The target was a bacterial ferritin/DPS domain-containing protein.

Target sequence: MTITNAFNHYLANLAVMNFKLHNLHWNVEGLQFASVHSFTEDAYNTLFKYFDDVAEIQKMYDTIPDSTLADYLKNATIKEEPAKKFTPNEVFEILKADYTALREEAADLRKACNEKDWFSSATLLEDQIAYYNKQLWFIKAILG

Its site was a mostly helical surface with a short loop at one edge, mixing hydrophobic and polar side chains. The binder was an 84-residue minibinder.

Starting sequence: GLSLEEQLEMLRKLAEKMLAAAKHVFFGDDDSEDSEELEALFNALIAAGGGADTRQEKQFIMLLFQQAVARKMEEVEKEIKEQQ

Predicted complex (target, then binder):
Amino acid sequence: MTITNAFNHYLANLAVMNFKLHNLHWNVEGLQFASVHSFTEDAYNTLFKYFDDVAEIQKMYDTIPDSTLADYLKNATIKEEPAKKFTPNEVFEILKADYTALREEAADLRKACNEKDWFSSATLLEDQIAYYNKQLWFIKAILG
Amino acid sequence: GLSLEEQLEMLRKLAEKMLAAAKHVFFGDDDSEDSEELEALFNALIAAGGGADTRQEKQFIMLLFQQAVARKMEEVEKEIKEQQ
């Protein structure tokens, strides 16, 4: 996979996650609603910033990032969820899987950037990996 | 001691108050007459959880306590059904 294709793959997954996190944010129910509503809101804001950052790395290296919903859906490997009610535990199980996948992809991209001496891009991806690590730590503790 | 039904009612009231506190702190969605009480409960729970410096740590501690209460309610509900 070329580094351009790898960036577009990650970009597509971040795009899907934006909509998926909104679905979870709106449709979670239960006594933990407000805490999960807040947790998922902070998550989609964070991942949307990452989405913009990743696209702008591509621009800095003179490529045009994938920019259409059709391209994102075609290339994404993170699965959407149907619009439905979610329990808090369902939300955390879904996010455990998705953050694991995003972390693996960010780590692969970070390695590719480092091999090309794109050190500032590698540093940005390291910051994203730190976020995924912390979210996974919290989610695993909550799930017990 | 408390009956199982009384325990469940106390847990339900605690769970509802924790939900209200989270709504108040994270979204500002509150009854103004209860806002000081809700903030005090929230801060007491954060302190009991070891303290928190960030919004993310506060969300985490609240979720841990809320999960513990939910699990206890489930245990008590199951025990009540087994006595029927």

Nothing was tested at the bench: all structures and effects on binding were predicted by a model.

At the start, binder helix 1 laid F26 and F27 against the target stretch from A34 to S38. On binder helix 3, F60 and L63 covered a hydrophobic patch that included target F92, F138 and I142, while R55, Q59, Q66 and Q67 supplied polar contacts.

## Design 1: K23→A and L64→K

Once K23→A and L64→K were introduced, the binder was predicted to bind more tightly. On helix 1, alanine gave up most of lysine's contact with target A34. On helix 3, K64 replaced packing against target A141 and I142 with a hydrogen bond to the A141 backbone. Neither change could be credited alone, and both entered the working design.

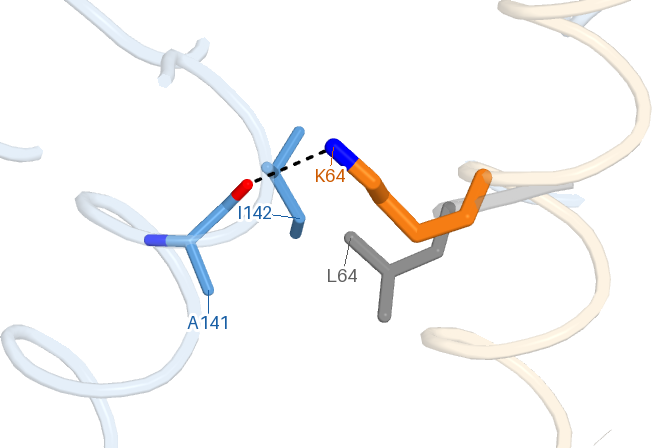
L64→K beside target A141 and I142, with the old side chain gray, the new one orange and target residues blue. These views use one predicted model apiece and draw its polar contacts as dashes; the text goes by what most predictions agree on, which may be fewer bonds.

## Design 2: F27→N and Q67→N

The model suggested that F27→N with Q67→N left affinity lower than in the working design. Binder F27 had covered target A34, H37 and S38, which asparagine only grazed. Binder N67 kept glutamine's hydrogen bond to the target I142 backbone, so lost packing at 27 seemed the likelier cause. Both changes were dropped.

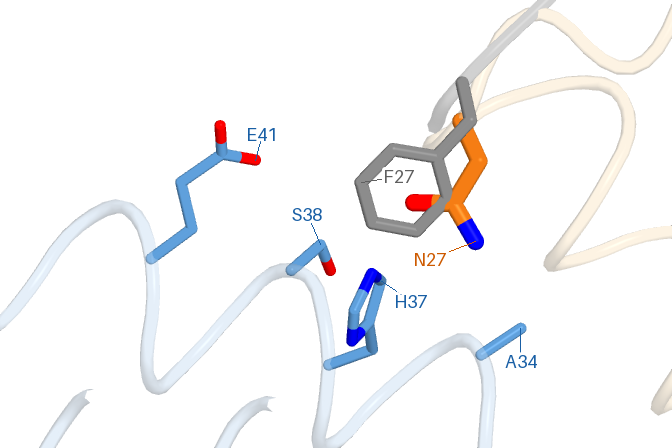
F27→N beside target A34, H37, S38 and E41.

## Design 3: F27→D and K64→L

Together, F27→D and K64→L were expected to weaken binding greatly, and were discarded. No reliable bound arrangement emerged. Aspartate put a charge where a ring had covered target A34, H37 and S38, a plausible penalty, but leucine also removed the side chain that bonded to the target A141 backbone.

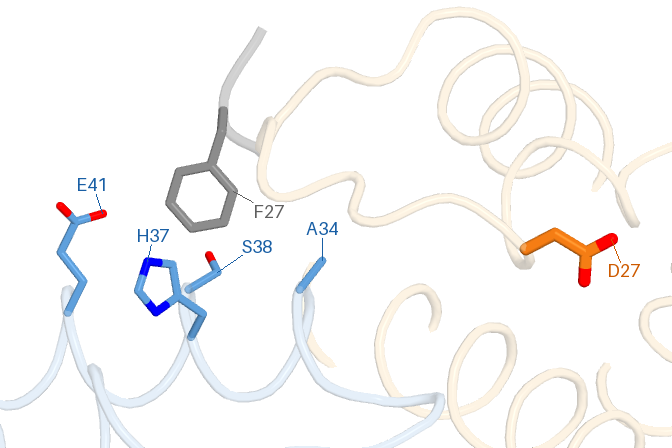
F27→D, laid onto the earlier design's pose, near target A34, H37, S38 and E41.

## Design 4: F27→L and Q66→K

When F27→L and Q66→K were applied, modelled binding weakened sharply, and neither was kept. The binder could not be placed with confidence. Leucine offered target A34, H37 and S38 a smaller hydrophobic group, while lysine replaced an amide bonded to target S35 and the L31 backbone. This pair alone could not show which mattered.

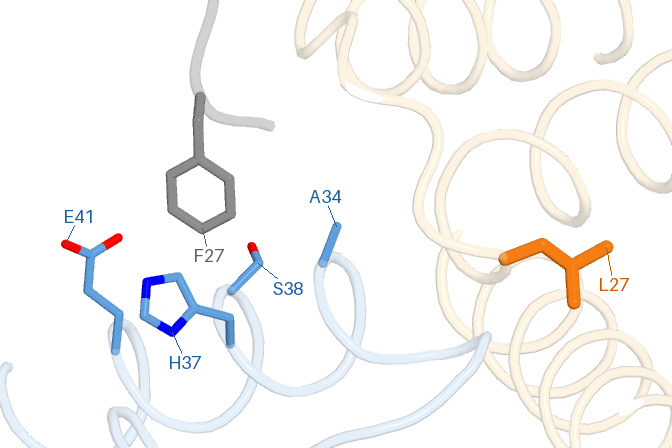
F27→L, laid onto the earlier design's pose, near target A34, H37, S38 and E41.

## Design 5: R55→Y

In this model, R55→Y appeared to leave the binder worse at binding the target. On helix 3, tyrosine kept the hydrogen bond to target S38 but merely rested against D42, where arginine had formed a salt bridge. Losing the charge pair probably explained the decline, and R55 stayed.

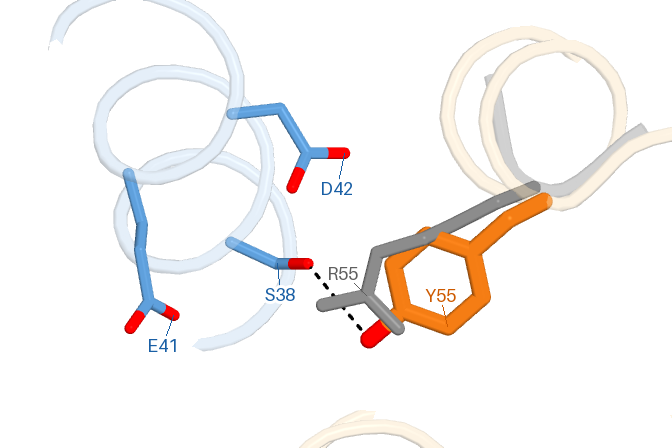
R55→Y beside target S38, E41 and D42.

## Design 6: L63→F

With L63→F introduced, predicted binding became much weaker. Leucine had fitted against target Q32, S35, F92 and I142; phenylalanine left S35 and reached V36 and P88. Touching more residues did not help, perhaps because the rigid ring was too bulky for this space. Leucine was retained.

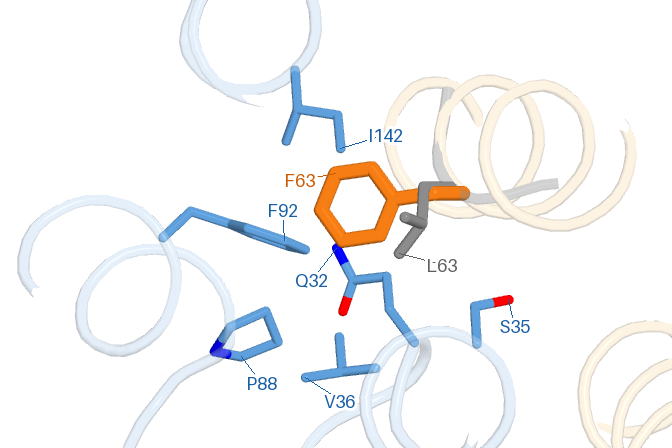
L63→F among target Q32, S35, V36, P88, F92 and I142.

## Design 7: F27→S and L63→A

The model suggested that F27→S with L63→A left affinity far lower, and it found no dependable complex. Both side chains shrank, presumably stripping hydrophobic cover from target A34 and H37 on one side and F92 and I142 on the other. The working design stood.

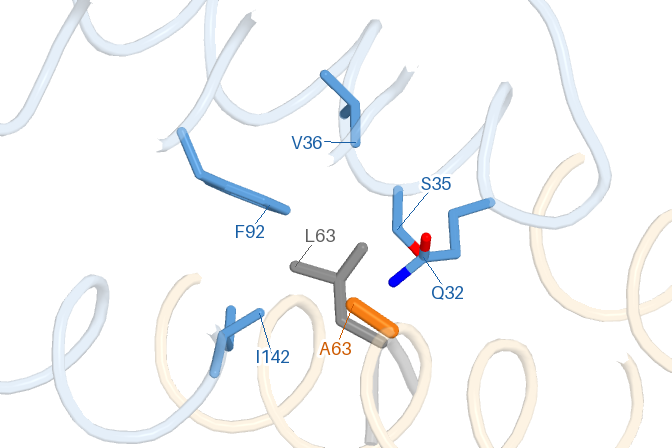
L63→A with target Q32, S35, V36, F92 and I142.

## Design 8: F26→H

F26→H was expected to weaken binding severely. Phenylalanine had lain against target S35 and S38, whereas histidine met H37 and hydrogen-bonded to S38. Neighbouring binder F27 also lost its packing against target A34 and S38. The new bond apparently could not repay the disturbed fit of helix 1, so F26 stayed.

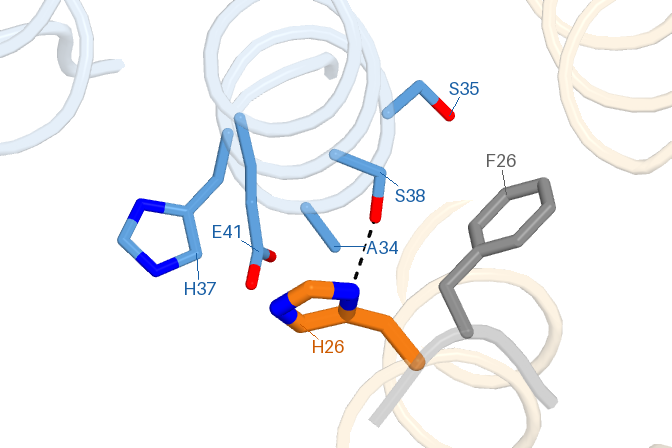
F26→H beside target A34, S35, H37, S38 and E41.

## Design 9: L19→N

When L19→N was applied, predicted binding strengthened. On helix 1, leucine had simply touched target A34; asparagine bonded to that residue's backbone and packed against L31. Binder Q67 also regained hydrogen bonds to target Q32 and N89, although some backbone bonds elsewhere disappeared. A small amide seemed well suited to the accessible target backbone here, and N19 joined the working design.

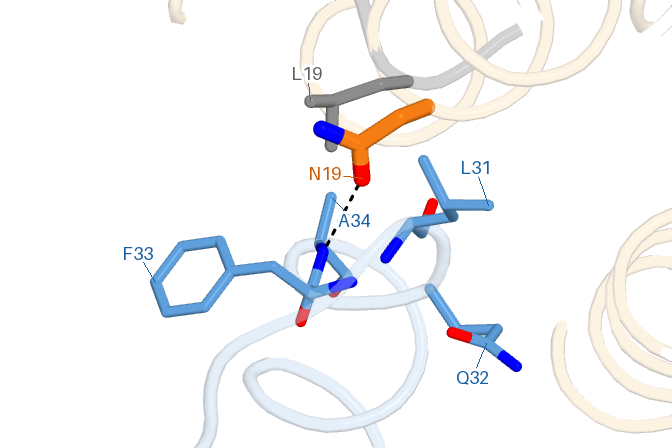
L19→N beside target L31, Q32, F33 and A34.

## Design 10: Q66→E

In this model, Q66→E left the binder about as good at binding as before. Glutamate kept the contact with target Q32 and the hydrogen bond to S35 but, lacking an amide donor, lost the bond to the L31 backbone. That bond therefore seemed dispensable. With no clear gain, Q66 remained.

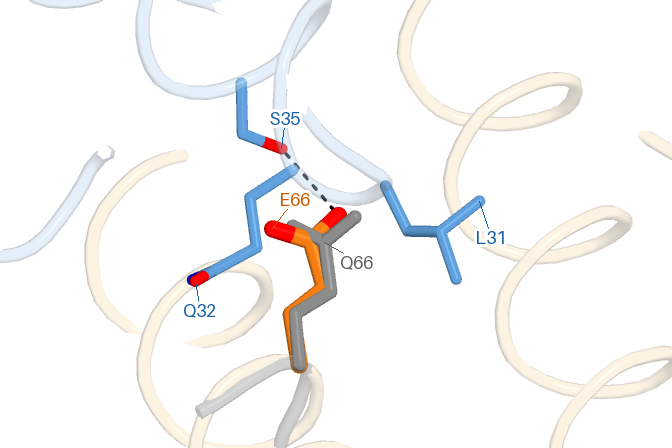
Q66→E beside target L31, Q32 and S35.

## Design 11: F26→L

Once F26→L was introduced, computed binding became far weaker. Leucine still reached target S38 but not S35, and binder Q67 lost its bonds to target Q32 and N89. Histidine had also lost S35, suggesting that this position needed the full phenyl ring, which was kept.

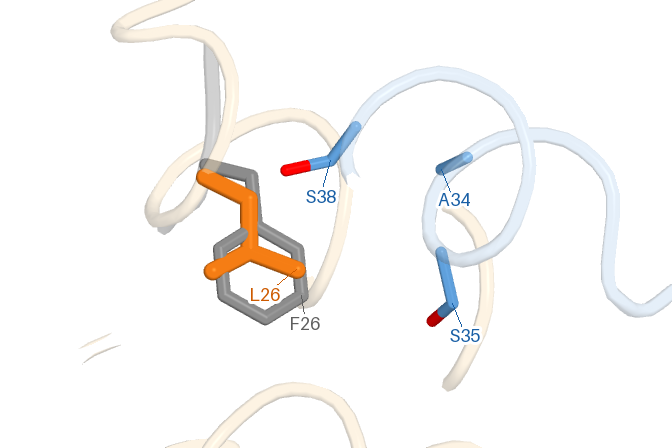
F26→L beside target A34, S35 and S38.

## Design 12: N19→L and Q66→N

The model suggested that N19→L with Q66→N left affinity far lower, with no trustworthy placement of the binder. Restoring L19 alone would have recreated design 1, which had docked, so the collapse pointed to Q66→N. The shorter amide may have fallen short of target Q32 and S35, which glutamine and glutamate both reached. Neither change was kept.

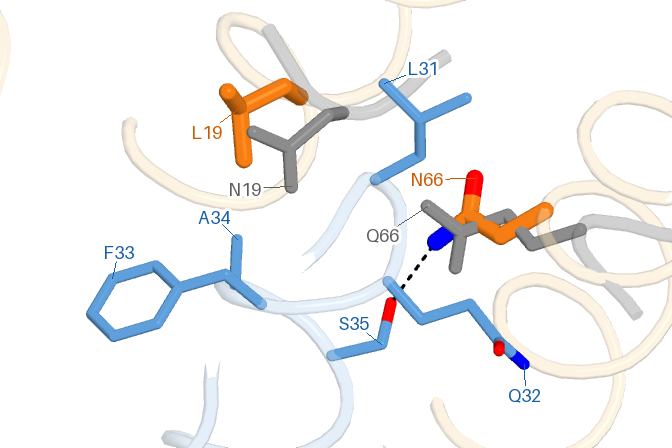
Q66→N and N19→L with target L31, Q32, F33, A34 and S35.

## Design 13: N19→I and L63→Y

N19→I with L63→Y was expected to weaken binding greatly, and the pair was dropped. Isoleucine still touched target L31 but lost the bond to the A34 backbone. Tyrosine reached target V36 and P88, as phenylalanine had, while binder R55 and Q59 lost contacts with target S38. Crowding at 63 was again plausible, though not isolated.

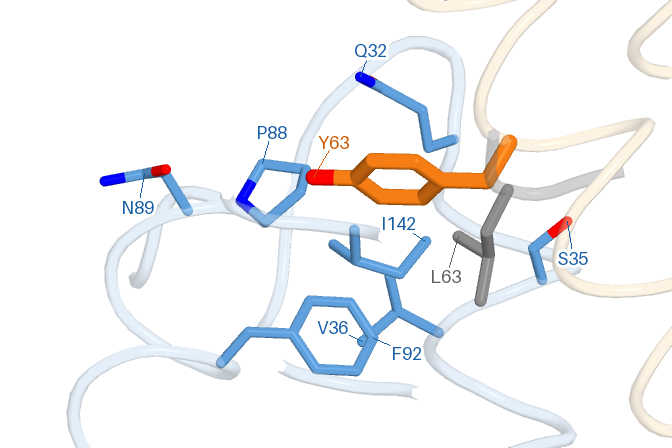
L63→Y among target Q32, S35, V36, P88, N89, F92 and I142.

## Design 14: F27→L and Q56→N

When F27→L and Q56→N were applied, the predicted hold on the target strengthened. Leucine preserved packing against target A34, H37 and S38. On helix 3, asparagine preserved a hydrogen bond to target Q135 and contact with F138, while neighbouring binder E57 gained a salt bridge to target K134. That bridge may have outweighed the contacts with target S38 that binder R55 and Q59 lost.

Both changes entered the working design. Leucine's acceptability here also suggested that Q66→K had been the problem in design 4.

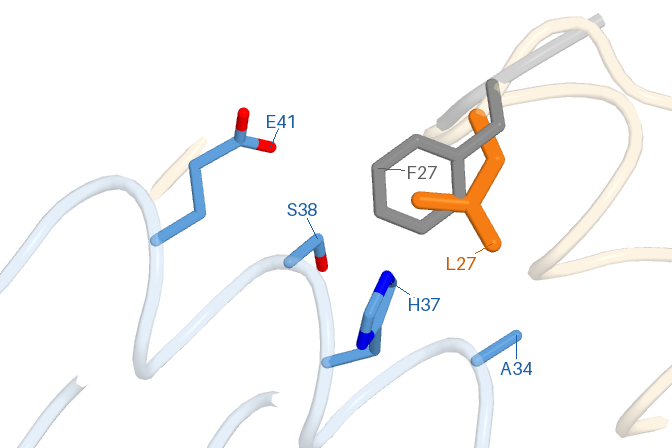
F27→L beside target A34, H37, S38 and E41.

## Design 15: K17→R

In this model, K17→R appeared to leave binding essentially no better or worse. Neither side chain at this helix 1 position made lasting contact with the target, and the charge was conserved. K17 stayed.

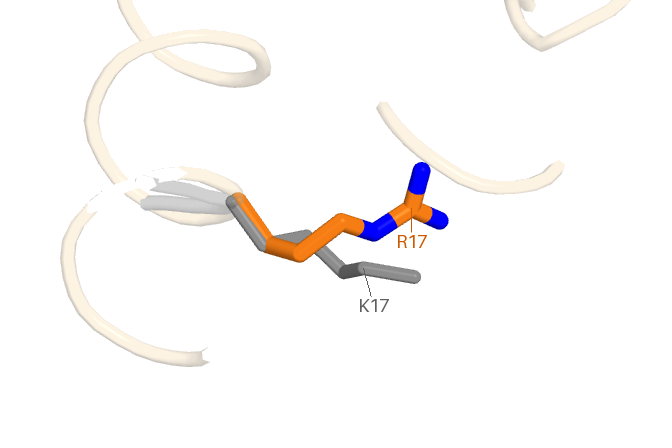
K17→R, with no target residue close enough to be drawn.

## Design 16: L27→F and F60→I

Once L27→F and F60→I were introduced, predicted binding became much weaker. The restored F27 touched target H37 and S38 but not A34. Isoleucine at 60 kept target F138 and I142 but traded A141 for F39, and binder E57 lost its salt bridge. Since F27 had served in earlier working designs, losing the ring at 60 was the likelier cause. Both changes were discarded.

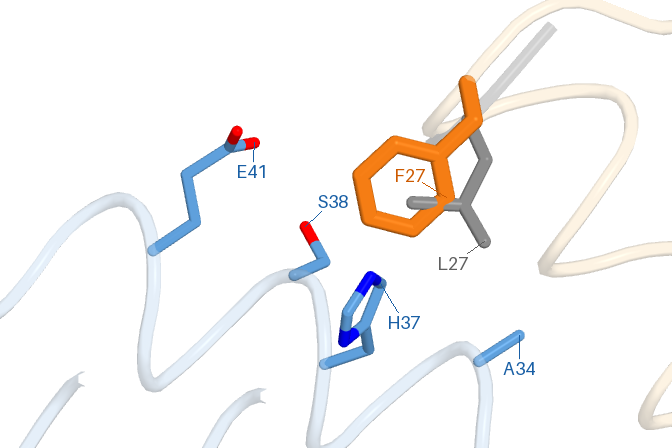
L27→F beside target A34, H37, S38 and E41.

## Design 17: Q59→F and Q66→N

The model suggested that Q59→F with Q66→N left affinity far lower, and no convincing complex formed. Phenylalanine could not reproduce the side-chain hydrogen bonds from binder Q59 to target S38 and D42. However, Q66→N had already appeared damaging, so the cost at 59 remained unknown. Both glutamines stayed.

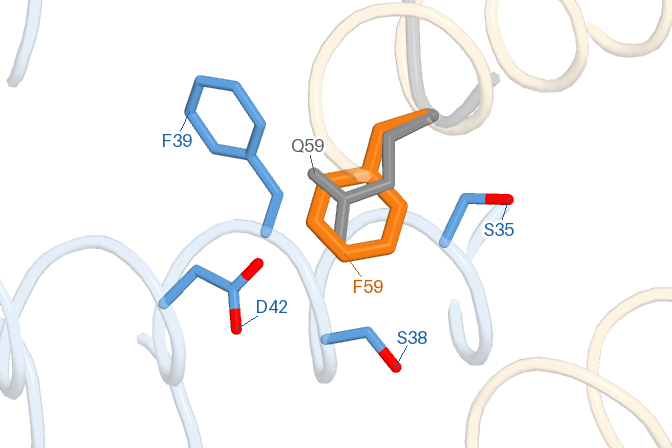
Q59→F with target S35, S38, F39 and D42.

## Design 18: N56→Q and K72→R

N56→Q with K72→R was expected to weaken binding, and neither was adopted. Glutamine still touched target F138 but lost the bond to Q135, and the bridge from binder E57 to target K134 disappeared. Position 72, on helix 3, had no persistent target contact either way, so the longer amide at 56 was probably responsible.

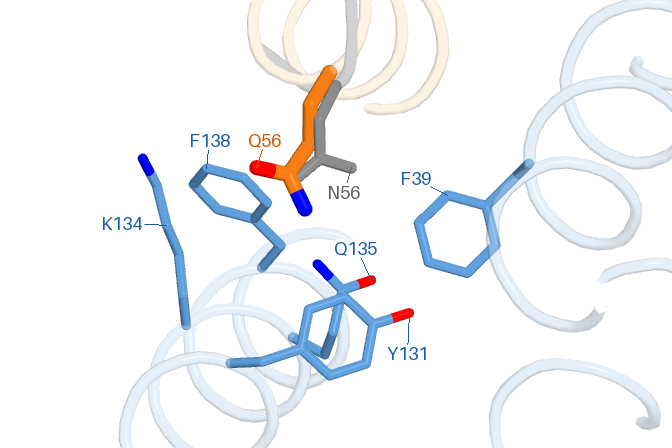
N56→Q among target F39, Y131, K134, Q135 and F138.

## Design 19: M62→R

When M62→R was applied, modelled binding weakened drastically, and M62 was retained. This helix 3 methionine had only brushed target S35, and the arginine variant could not be reliably placed, so the contacts did not explain the result. A bulky charge might have disturbed the interface or the binder's own fold.

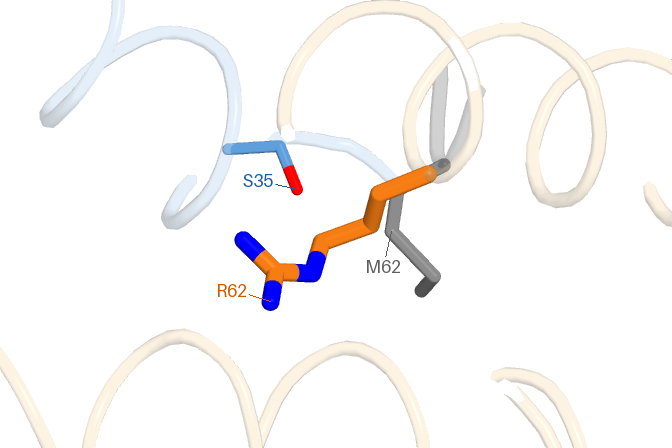
M62→R near target S35.

## What the target wanted

The best overall was design 14, predicted to bind far better than the start. It carried L19→N, K23→A, F27→L, Q56→N and L64→K.

Final sequence: GLSLEEQLEMLRKLAEKMNAAAAHVFLGDDDSEDSEELEALFNALIAAGGGADTRNEKQFIMLKFQQAVARKMEEVEKEIKEQQ

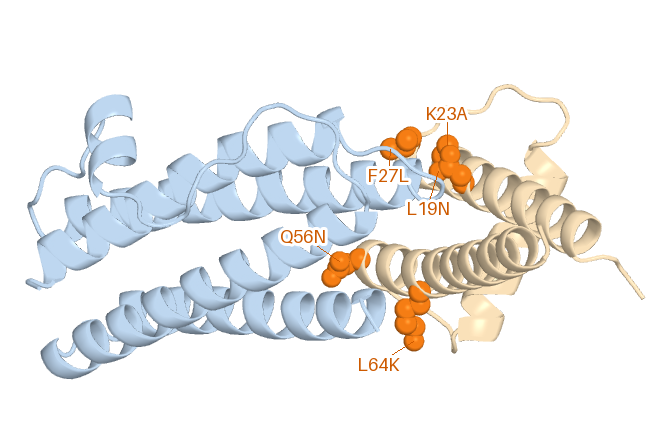
The final complex, with the target pale blue, the binder pale orange and side chains that differ from the start as orange spheres.

The predictions favored a closely fitted hydrophobic centre on the binder: phenylalanine at 26 over target S35 and S38, leucine or phenylalanine at 27, leucine at 63 against target F92 and I142, and probably phenylalanine at 60 over target F138 and A141.

Around that centre, they favored polar side chains of suitable reach: asparagine at 19 for the target F33 and A34 backbone, probably asparagine at 56 for target Q135, and glutamine or glutamate at 66 for target S35. Binder R55 and E57 paired with target D42 and K134, while binder Q59 and Q67 added hydrogen bonds whose value was never isolated.

They disfavored aromatic rings at 63, histidine or leucine at 26, a shorter amide at 66, tyrosine in place of the charge at 55 and arginine at 62. Small polar residues at 27 and lysine at 66 also looked worth avoiding, although that evidence came only from paired changes.